Designing an antibody Fv against a CSD domain-containing protein

The target was a CSD domain-containing protein from Apilactobacillus.

Target sequence: MINGKIDNFNAEHDFGFLKDDDKNKVFFHASAVINKRSKDIAIGQKATYQVAEGKKGLQAVKITILE

Starting Fv, numbered sequentially along each chain: VH: QVQLKQSGAELMKPGASVKISCKATGYSIITYVMEWVKQRPGHGLEWIGEIILFLNRINYNEKFKGKATLTADTSSNTAYMQLSSLTSEDSAVYYCARDSTEIGPYDSDLYIKFWGQGTSVTVSS VL: DIQLTQSPASLSASVGETVTITCRASGNLKGDLAWYQQKQGKSPQLLVYNANNLADGVPSRFSGSGSGTQYSLKINSLQPEDFGNYYCQHDWRDSSTFGGGTKLELK

The two are predicted to dock like this:
Amino acid sequence: MINGKIDNFNAEHDFGFLKDDDKNKVFFHASAVINKRSKDIAIGQKATYQVAEGKKGLQAVKITILE
Amino acid sequence: QVQLKQSGAELMKPGASVKISCKATGYSIITYVMEWVKQRPGHGLEWIGEIILFLNRINYNEKFKGKATLTADTSSNTAYMQLSSLTSEDSAVYYCARDSTEIGPYDSDLYIKFWGQGTSVTVSS
Amino acid sequence: DIQLTQSPASLSASVGETVTITCRASGNLKGDLAWYQQKQGKSPQLLVYNANNLADGVPSRFSGSGSGTQYSLKINSLQPEDFGNYYCQHDWRDSSTFGGGTKLELK
Repeated sequence: MINGKIDNFNAEHDFGFLKDDDKNKVFFHASAVINKRSKDIAIGQKATYQVAEGKKGLQAVKITILE
Repeated sequence: QVQLKQSGAELMKPGASVKISCKATGYSIITYVMEWVKQRPGHGLEWIGEIILFLNRINYNEKFKGKATLTADTSSNTAYMQLSSLTSEDSAVYYCARDSTEIGPYDSDLYIKFWGQGTSVTVSS
Repeated sequence: DIQLTQSPASLSASVGETVTITCRASGNLKGDLAWYQQKQGKSPQLLVYNANNLADGVPSRFSGSGSGTQYSLKINSLQPEDFGNYYCQHDWRDSSTFGGGTKLELK
């Protein structure tokens, strides 16, 4: 599990980027967030997540927002 | 319904630049990969590159790095391709096309279903 | 980057014949291969995706097969509207490539 924060979020299209403590960014879609609906996702929230390889590159999966 | 409408034919002089537009209707260009393809008369399809707005990523075929520049304007829902330093080798029909890859599942199928009508670029001597 | 080699480059056939077009890859595609038809003066149209899935509205006389580095498009009982150009395509991660094409023309 990786620890990071919501770096940005596009609420209209339900996607954003997570950023870990080493400043690595990874794309996520709100559907990969286990414990929050899209409307409750906000920049700066702490999260834990895994990274999976998709057909167009890495995506965050199994995202749990801690706040 | 999804539709991609490209700008009209261009007659250009060698050394000039041209910018082709691809206006999408029926979906947001943020949500899908946009592909660009070249086809010279009597030749096959050649992949130029793709713009992936939801990943902030642009991928180019190495042959077209320095030749093609892909951009987009999300407010007008329009993708663009600029071709620089035109030569007769750039005379072709150029297509924009929507990849099947959308925001969401990372295991989406990869294919192109929606194509623009093509833009003919002719570079004169 | 993956290279795709289509064969044959051109093919003459009669209505009612069955033809097979092949696409060979320089590396394992894991089934990520699509086939397109392009009629003269028209944009390409999807026929098959994921090697063997027919796109909506494509007649069942078309079928795709293959795995690894070898893929085929088969057209059973050719119809007059099937003549034109055919392309295979692989799209993965940061690149895409098309085969060189196969021109299918009436004998």

All structures and outcomes here are computed predictions, and none has been tested experimentally.

1. Heavy-chain aspartate 107 was mutated to glutamate and light-chain arginine 93 to lysine. Asp107 had grazed target Lys55, while Arg93 contacted target Glu53, Lys55 and Gly57. Predicted engagement persisted essentially unchanged, so the starting design remained the running best. Glu107 made no steady contact, and Lys93 kept the Glu53 salt bridge, suggesting that either positive side chain served.

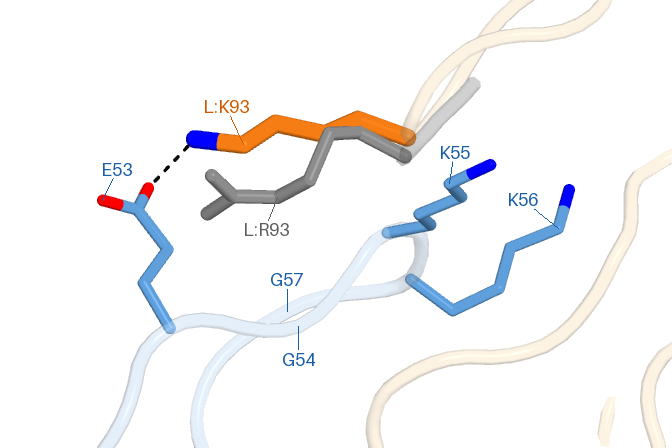
Light-chain arginine 93 to lysine beside target Glu53, Lys55 and Gly57, with the old side chain gray, the new one orange and target residues blue. The close-ups each come from a single predicted structure, whose polar contacts are dashed; the text counts only contacts that most of the models share.

2. Heavy-chain isoleucine 52 became phenylalanine and light-chain asparagine 50 became serine. The originals had only brushed target Lys56 and Lys55, respectively. Modelled association was strongly disfavored relative to the running best, and both mutations were dropped. No reliable pose emerged, and such marginal contacts did not explain the loss.

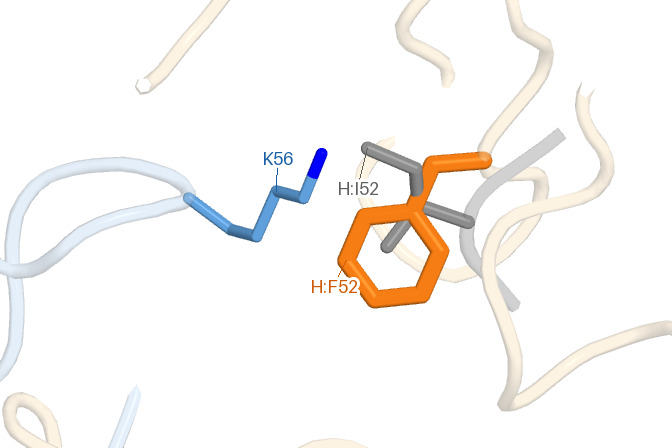
Heavy-chain isoleucine 52 to phenylalanine beside target Lys56.

3. Heavy-chain tyrosine 106 became phenylalanine and heavy-chain aspartate 107 became tryptophan. Tyr106 had rested against target Ala52, Gly54, Gln59 and Val61 and hydrogen-bonded to the Lys55 backbone; Asp107 had grazed Lys55. The computed verdict was beneficial, making this variant the running best. Phe106 kept only Ala52, but Trp107 packed against target Phe27 and Lys56. Its broad ring plausibly suited both the aromatic surface and the lysine's hydrocarbon stem, although neither mutation was tested alone.

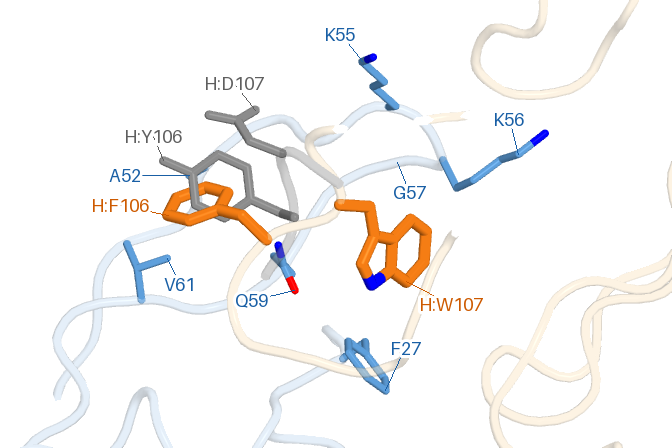
Heavy-chain tyrosine 106 to phenylalanine and aspartate 107 to tryptophan, near target Phe27, Ala52 and Lys56.

4. Heavy-chain leucine 55, which lay against target Phe27, became phenylalanine, and heavy-chain aspartate 109, at the fringe of target Lys55, became tryptophan. Predicted engagement waned, and the variant was set aside. It could not be placed confidently; either larger ring may have crowded the interface.

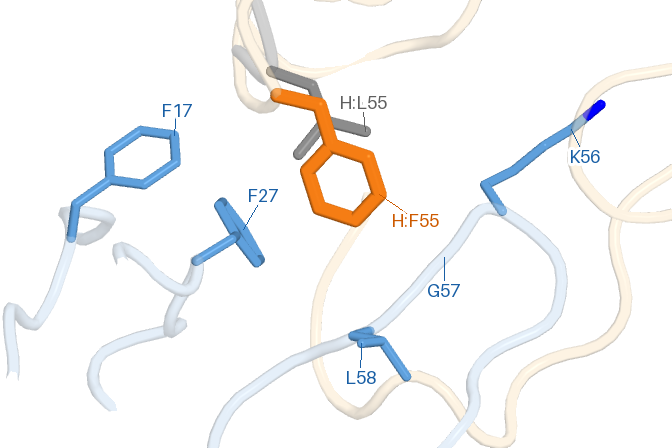
Heavy-chain leucine 55 to phenylalanine near target Phe17 and Phe27.

5. Heavy-chain serine 108 became phenylalanine and light-chain arginine 93 became proline. Both had made backbone hydrogen bonds with target Lys55, and Arg93 also paired with target Glu53. Modelled association was disfavored relative to the running best, which stood. The pose was uncertain. Proline lacks both a charge and a backbone NH, so it may have disrupted these polar contacts.

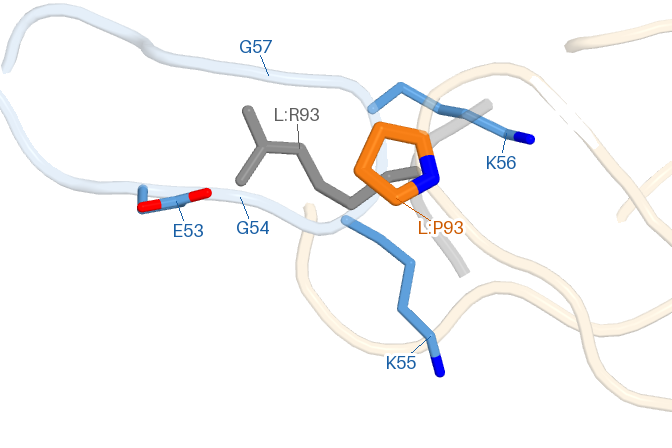
Light-chain arginine 93 to proline beside target Glu53, Lys55 and Lys56.

6. Heavy-chain glutamate 50, salt-bridged to target Lys56, became valine, and heavy-chain leucine 110, lying against target Lys55 and Lys56, became lysine. The computed verdict was strongly detrimental, and neither mutation was kept. No dependable pose was found. Removing a negative charge and adding a positive one probably made the site less hospitable to the target's lysines.

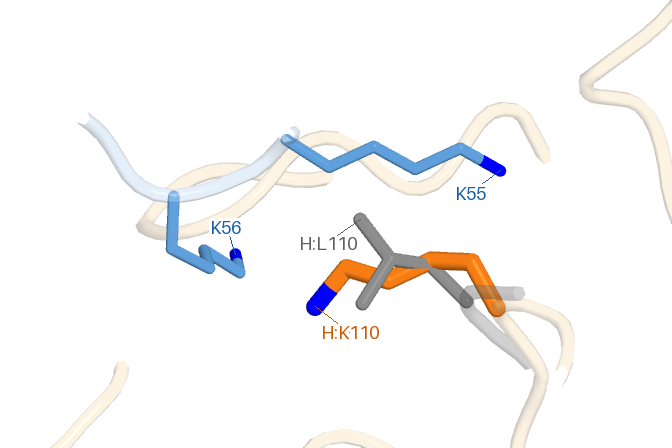
Heavy-chain leucine 110 to lysine, laid onto the earlier pose beside target Lys55 and Lys56.

7. Asparagine replaced both heavy-chain isoleucine 30 and light-chain aspartate 91. Ile30 had packed against target His13 and Phe15, and Asp91 had paired with target Lys56. Predicted engagement waned sharply, leaving the running best in place. The variant had no convincing pose, perhaps because a neutral, polar amide could supply neither hydrophobic packing nor a salt bridge.

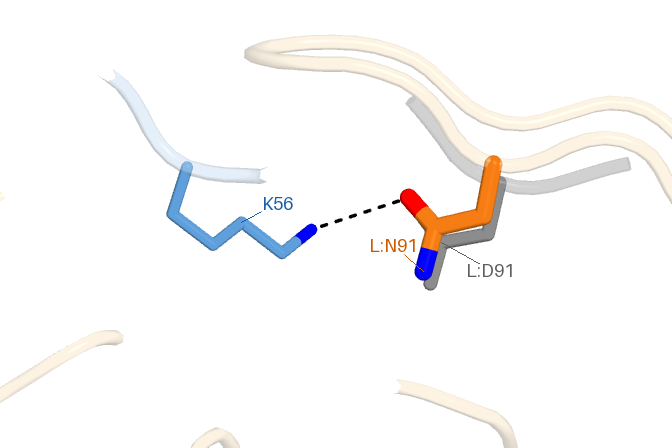
Light-chain aspartate 91 to asparagine beside target Lys56.

8. Heavy-chain isoleucine 103, nestled against target Phe15, Phe27 and His29, became leucine, and light-chain aspartate 91, paired with target Lys56, became glutamate. Modelled association was disfavored, and the running best was retained. Glu91 preserved the salt bridge, whereas Leu103 merely skimmed His29, hinting that isoleucine's branching fitted the aromatic patch better.

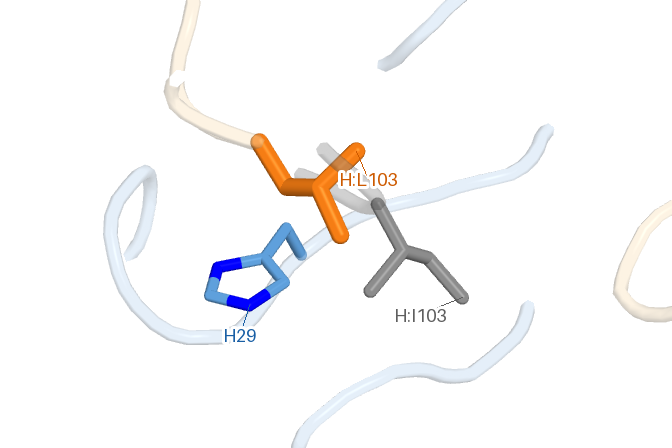
Heavy-chain isoleucine 103 to leucine near target His29, with the old binder laid onto the new pose.

9. Heavy-chain proline 105 became isoleucine and heavy-chain tryptophan 107 returned to aspartate. Pro105 had made a backbone hydrogen bond to target Gln59, and Trp107 had covered target Phe27 and Lys56. The computed verdict was detrimental, so the variant was discarded. Ile105 only brushed Gln59 and Asp107 only brushed target Lys55. Losing the ring's packing or the hydrogen bond could each have contributed.

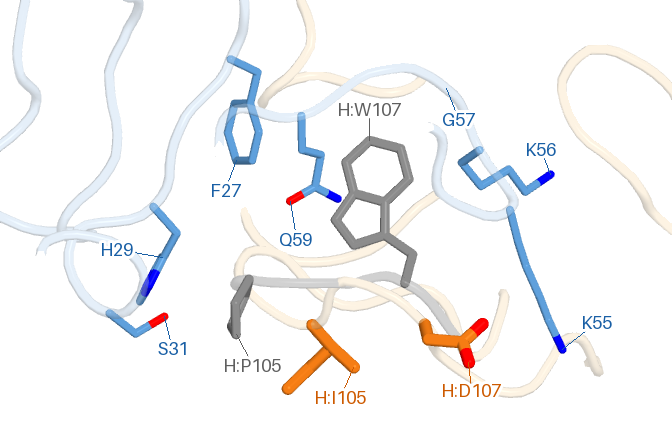
Heavy-chain tryptophan 107 to aspartate and proline 105 to isoleucine, near target Phe27, Lys56 and Gln59.

10. Heavy-chain proline 105, bonded through its backbone to target Gln59, became threonine, and light-chain tryptophan 92, resting on target Lys55, became glycine. Predicted engagement intensified greatly, and this variant became the running best. Thr105 kept the Gln59 bond, while new backbone hydrogen bonds linked Gly92 to target Lys56 and heavy-chain Gly104 to target Ser31. Light-chain Arg93 lost its backbone bonds and its packing against target Glu53. Shedding a rigid proline and a bulky ring may have let the loops settle better, though their contributions could not be separated.

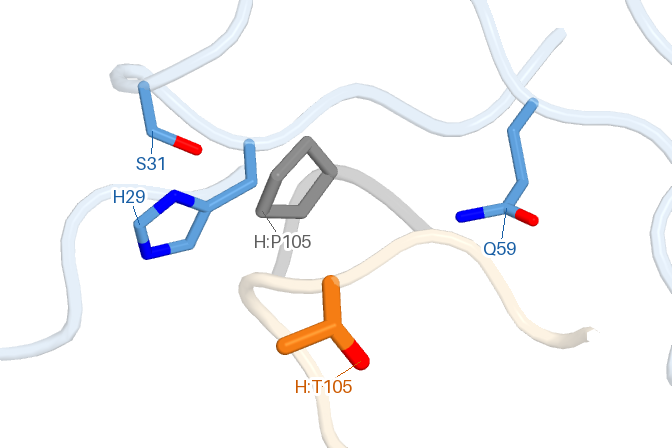
Heavy-chain proline 105 to threonine near target His29, Ser31 and Gln59.

11. Heavy-chain leucine 55, against target Phe27, became valine, and heavy-chain glycine 104, bonded to target Ser31, became glutamate. Modelled association was strongly disfavored, and the running best stood. Val55 touched target Phe17 and Phe27, and Glu104 met target His29, but the Ser31 bond vanished and heavy-chain Trp107 left Phe27. A side chain at 104 may have displaced the loop.

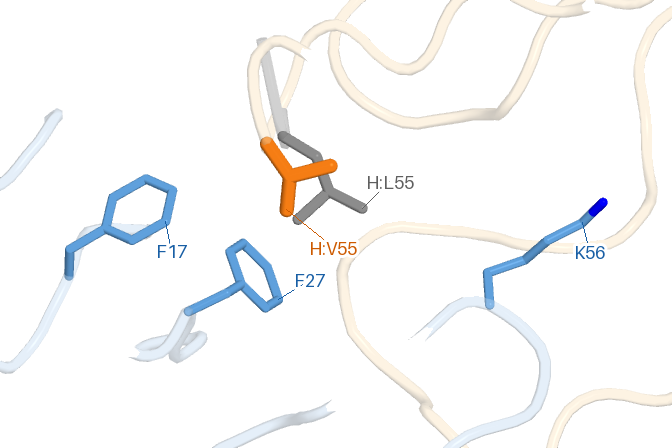
Heavy-chain leucine 55 to valine beside target Phe17 and Phe27.

12. Heavy-chain isoleucine 103, against target Phe15, Phe27 and His29, again became leucine, and heavy-chain isoleucine 112, with no steady target contact, became threonine. The computed verdict was strongly detrimental, and both were dropped. This time Leu103 kept those contacts and added target His13, but heavy-chain Gly104 lost target Ser31 and heavy-chain Trp107 lost Phe27. Either mutation may have shifted the loop.

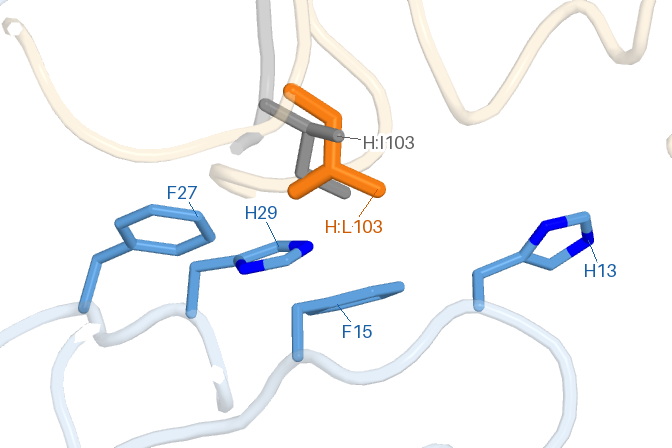
Heavy-chain isoleucine 103 to leucine among target His13, Phe15, Phe27 and His29.

13. Heavy-chain serine 28, grazing target His13, became aspartate, and heavy-chain glutamate 50, paired with target Lys56, became tryptophan. Predicted engagement waned, so the running best was unchanged. Asp28 hydrogen-bonded to His13 but sat near the like-charged target Glu12, and Trp50 packed against Lys56 without a salt bridge. The electrostatic costs probably outweighed the new contacts.

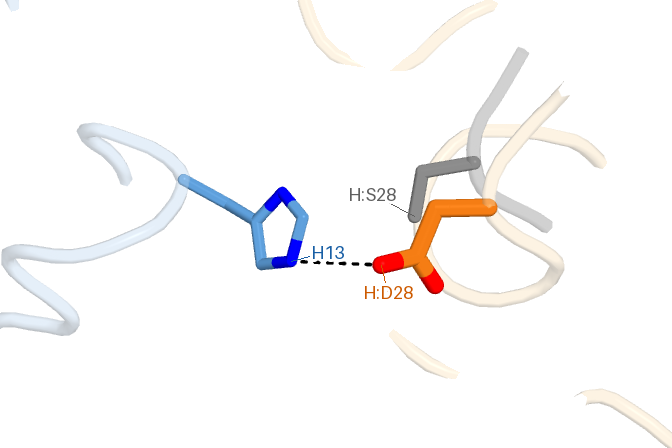
Heavy-chain serine 28 to aspartate beside target His13.

14. Heavy-chain aspartate 99, at the edge of target Lys56, became glutamate, and heavy-chain phenylalanine 106, spanning target Ala52, Glu53, Gly54 and Gln59, became valine. Modelled association was strongly disfavored, and the variant was abandoned. Glu99 gained a salt bridge to Lys56, but Val106 packed only against Gln59, and heavy-chain Trp107 left target Phe27. Valine was probably too small to cover this stretch of strand.

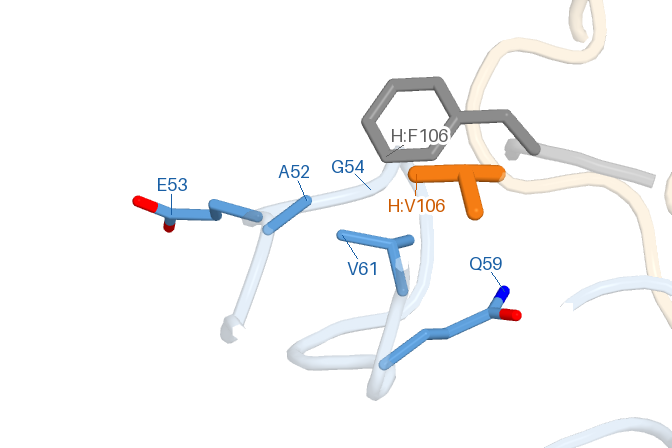
Heavy-chain phenylalanine 106 to valine near target Ala52, Glu53, Gly54 and Gln59.

15. Heavy-chain tryptophan 107 became serine and light-chain arginine 93 became glycine. Trp107 had contacted target Phe27, Gly54 through Gly57, and Gln59; Arg93 had leaned on Lys56. The computed verdict was strongly detrimental, and neither was kept. Gly93 made a backbone hydrogen bond to Lys56, but Ser107 just grazed Lys55, likely leaving the ring's broad footprint unfilled.

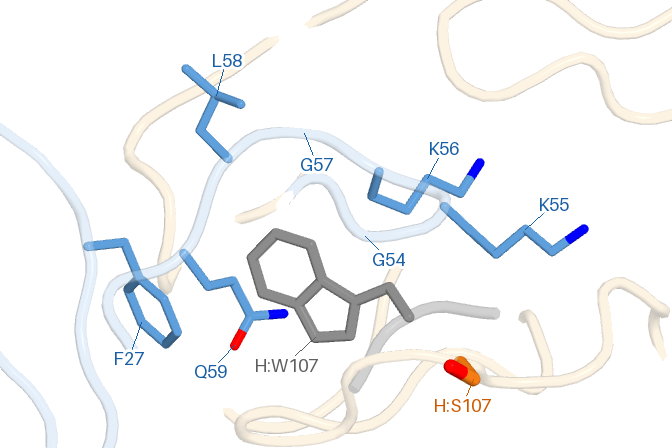
Heavy-chain tryptophan 107 to serine near target Phe27, Lys55, Lys56 and Gln59.

16. Heavy-chain glutamate 35, which brushed target Lys56, became tryptophan, and heavy-chain tryptophan 107, with its extensive packing around that lysine, became asparagine. Predicted engagement waned steeply, and the running best remained. No trustworthy pose appeared. The result again fitted a need for the ring at 107, though Trp35 might also have crowded the site.

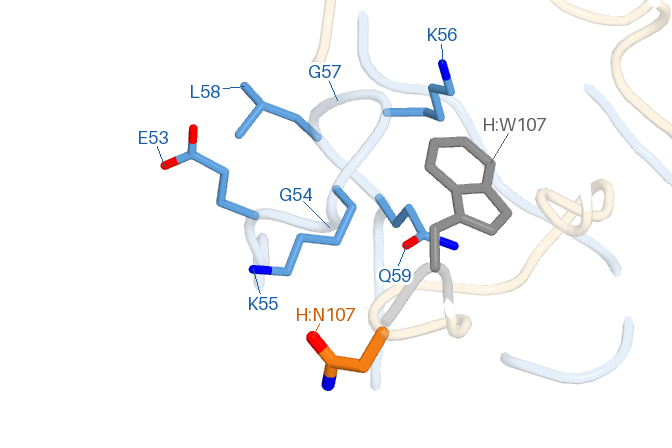
Heavy-chain tryptophan 107 to asparagine, laid onto the earlier pose near target Lys55, Lys56 and Gln59.

17. Heavy-chain isoleucine 30, against target His13 and Phe15, became tryptophan, and light-chain aspartate 32, salt-bridged to target Lys55, became glutamine. Modelled association was strongly disfavored, and the variant was not carried forward. Its placement was unresolved; excess bulk at 30, the missing charge at 32, or both may have been responsible.

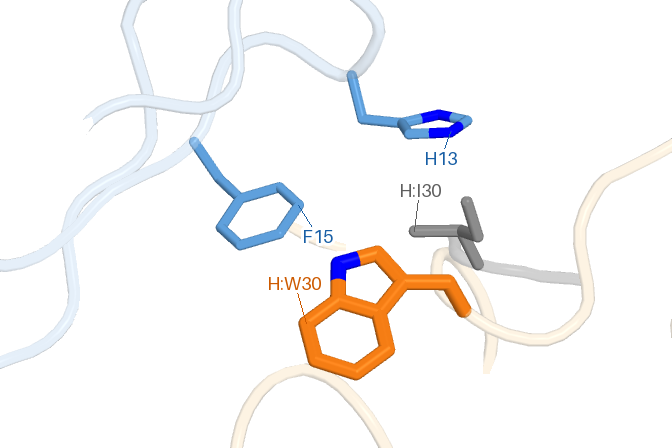
Heavy-chain isoleucine 30 to tryptophan beside target His13 and Phe15.

The overall best was variant 10, carrying heavy-chain Thr105, Phe106 and Trp107 and light-chain Gly92. It was predicted to bind far better than the starting design, with moderate confidence in its interface.

Final sequence: VH: QVQLKQSGAELMKPGASVKISCKATGYSIITYVMEWVKQRPGHGLEWIGEIILFLNRINYNEKFKGKATLTADTSSNTAYMQLSSLTSEDSAVYYCARDSTEIGTFWSDLYIKFWGQGTSVTVSS VL: DIQLTQSPASLSASVGETVTITCRASGNLKGDLAWYQQKQGKSPQLLVYNANNLADGVPSRFSGSGSGTQYSLKINSLQPEDFGNYYCQHDGRDSSTFGGGTKLELK

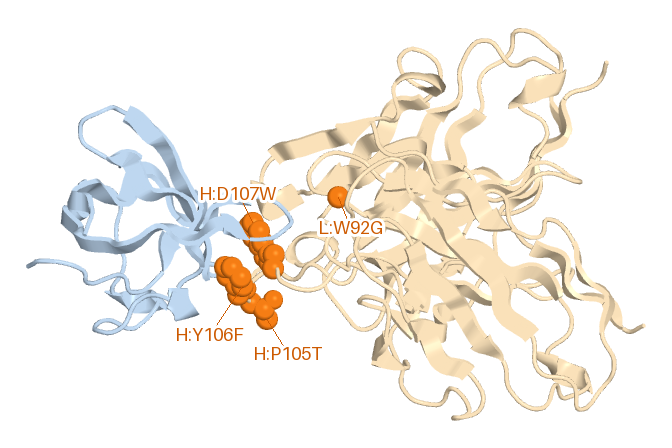
The final complex, with the target pale blue, the binder pale orange and side chains that differ from the start as orange spheres.

The predictions favored hydrophobic cover for the target's aromatic patch of His13, Phe15, Phe27 and His29, supplied by heavy-chain Ile30, Phe54, Leu55 and Ile103. They also favored large rings at heavy-chain 106 and 107, lying across target Ala52 to Gly57 and Gln59, with Trp107 reaching Phe27. Acidic partners suited the target's lysines: light-chain Asp32 for Lys55, and heavy-chain Glu50 and light-chain Asp91 for Lys56, with heavy-chain Leu110 packed against both. Heavy-chain Gly104 and Thr105 and light-chain Gly92 provided backbone hydrogen bonds to target Ser31, Gln59 and Lys56, respectively.

The predictions argued against removing those acids, adding positive charge beside the lysines, shrinking the rings at heavy-chain 106 and 107, or reshaping the aliphatic side chains on the aromatic patch. Because mutations always came in pairs, each preference for a single position remained an inference.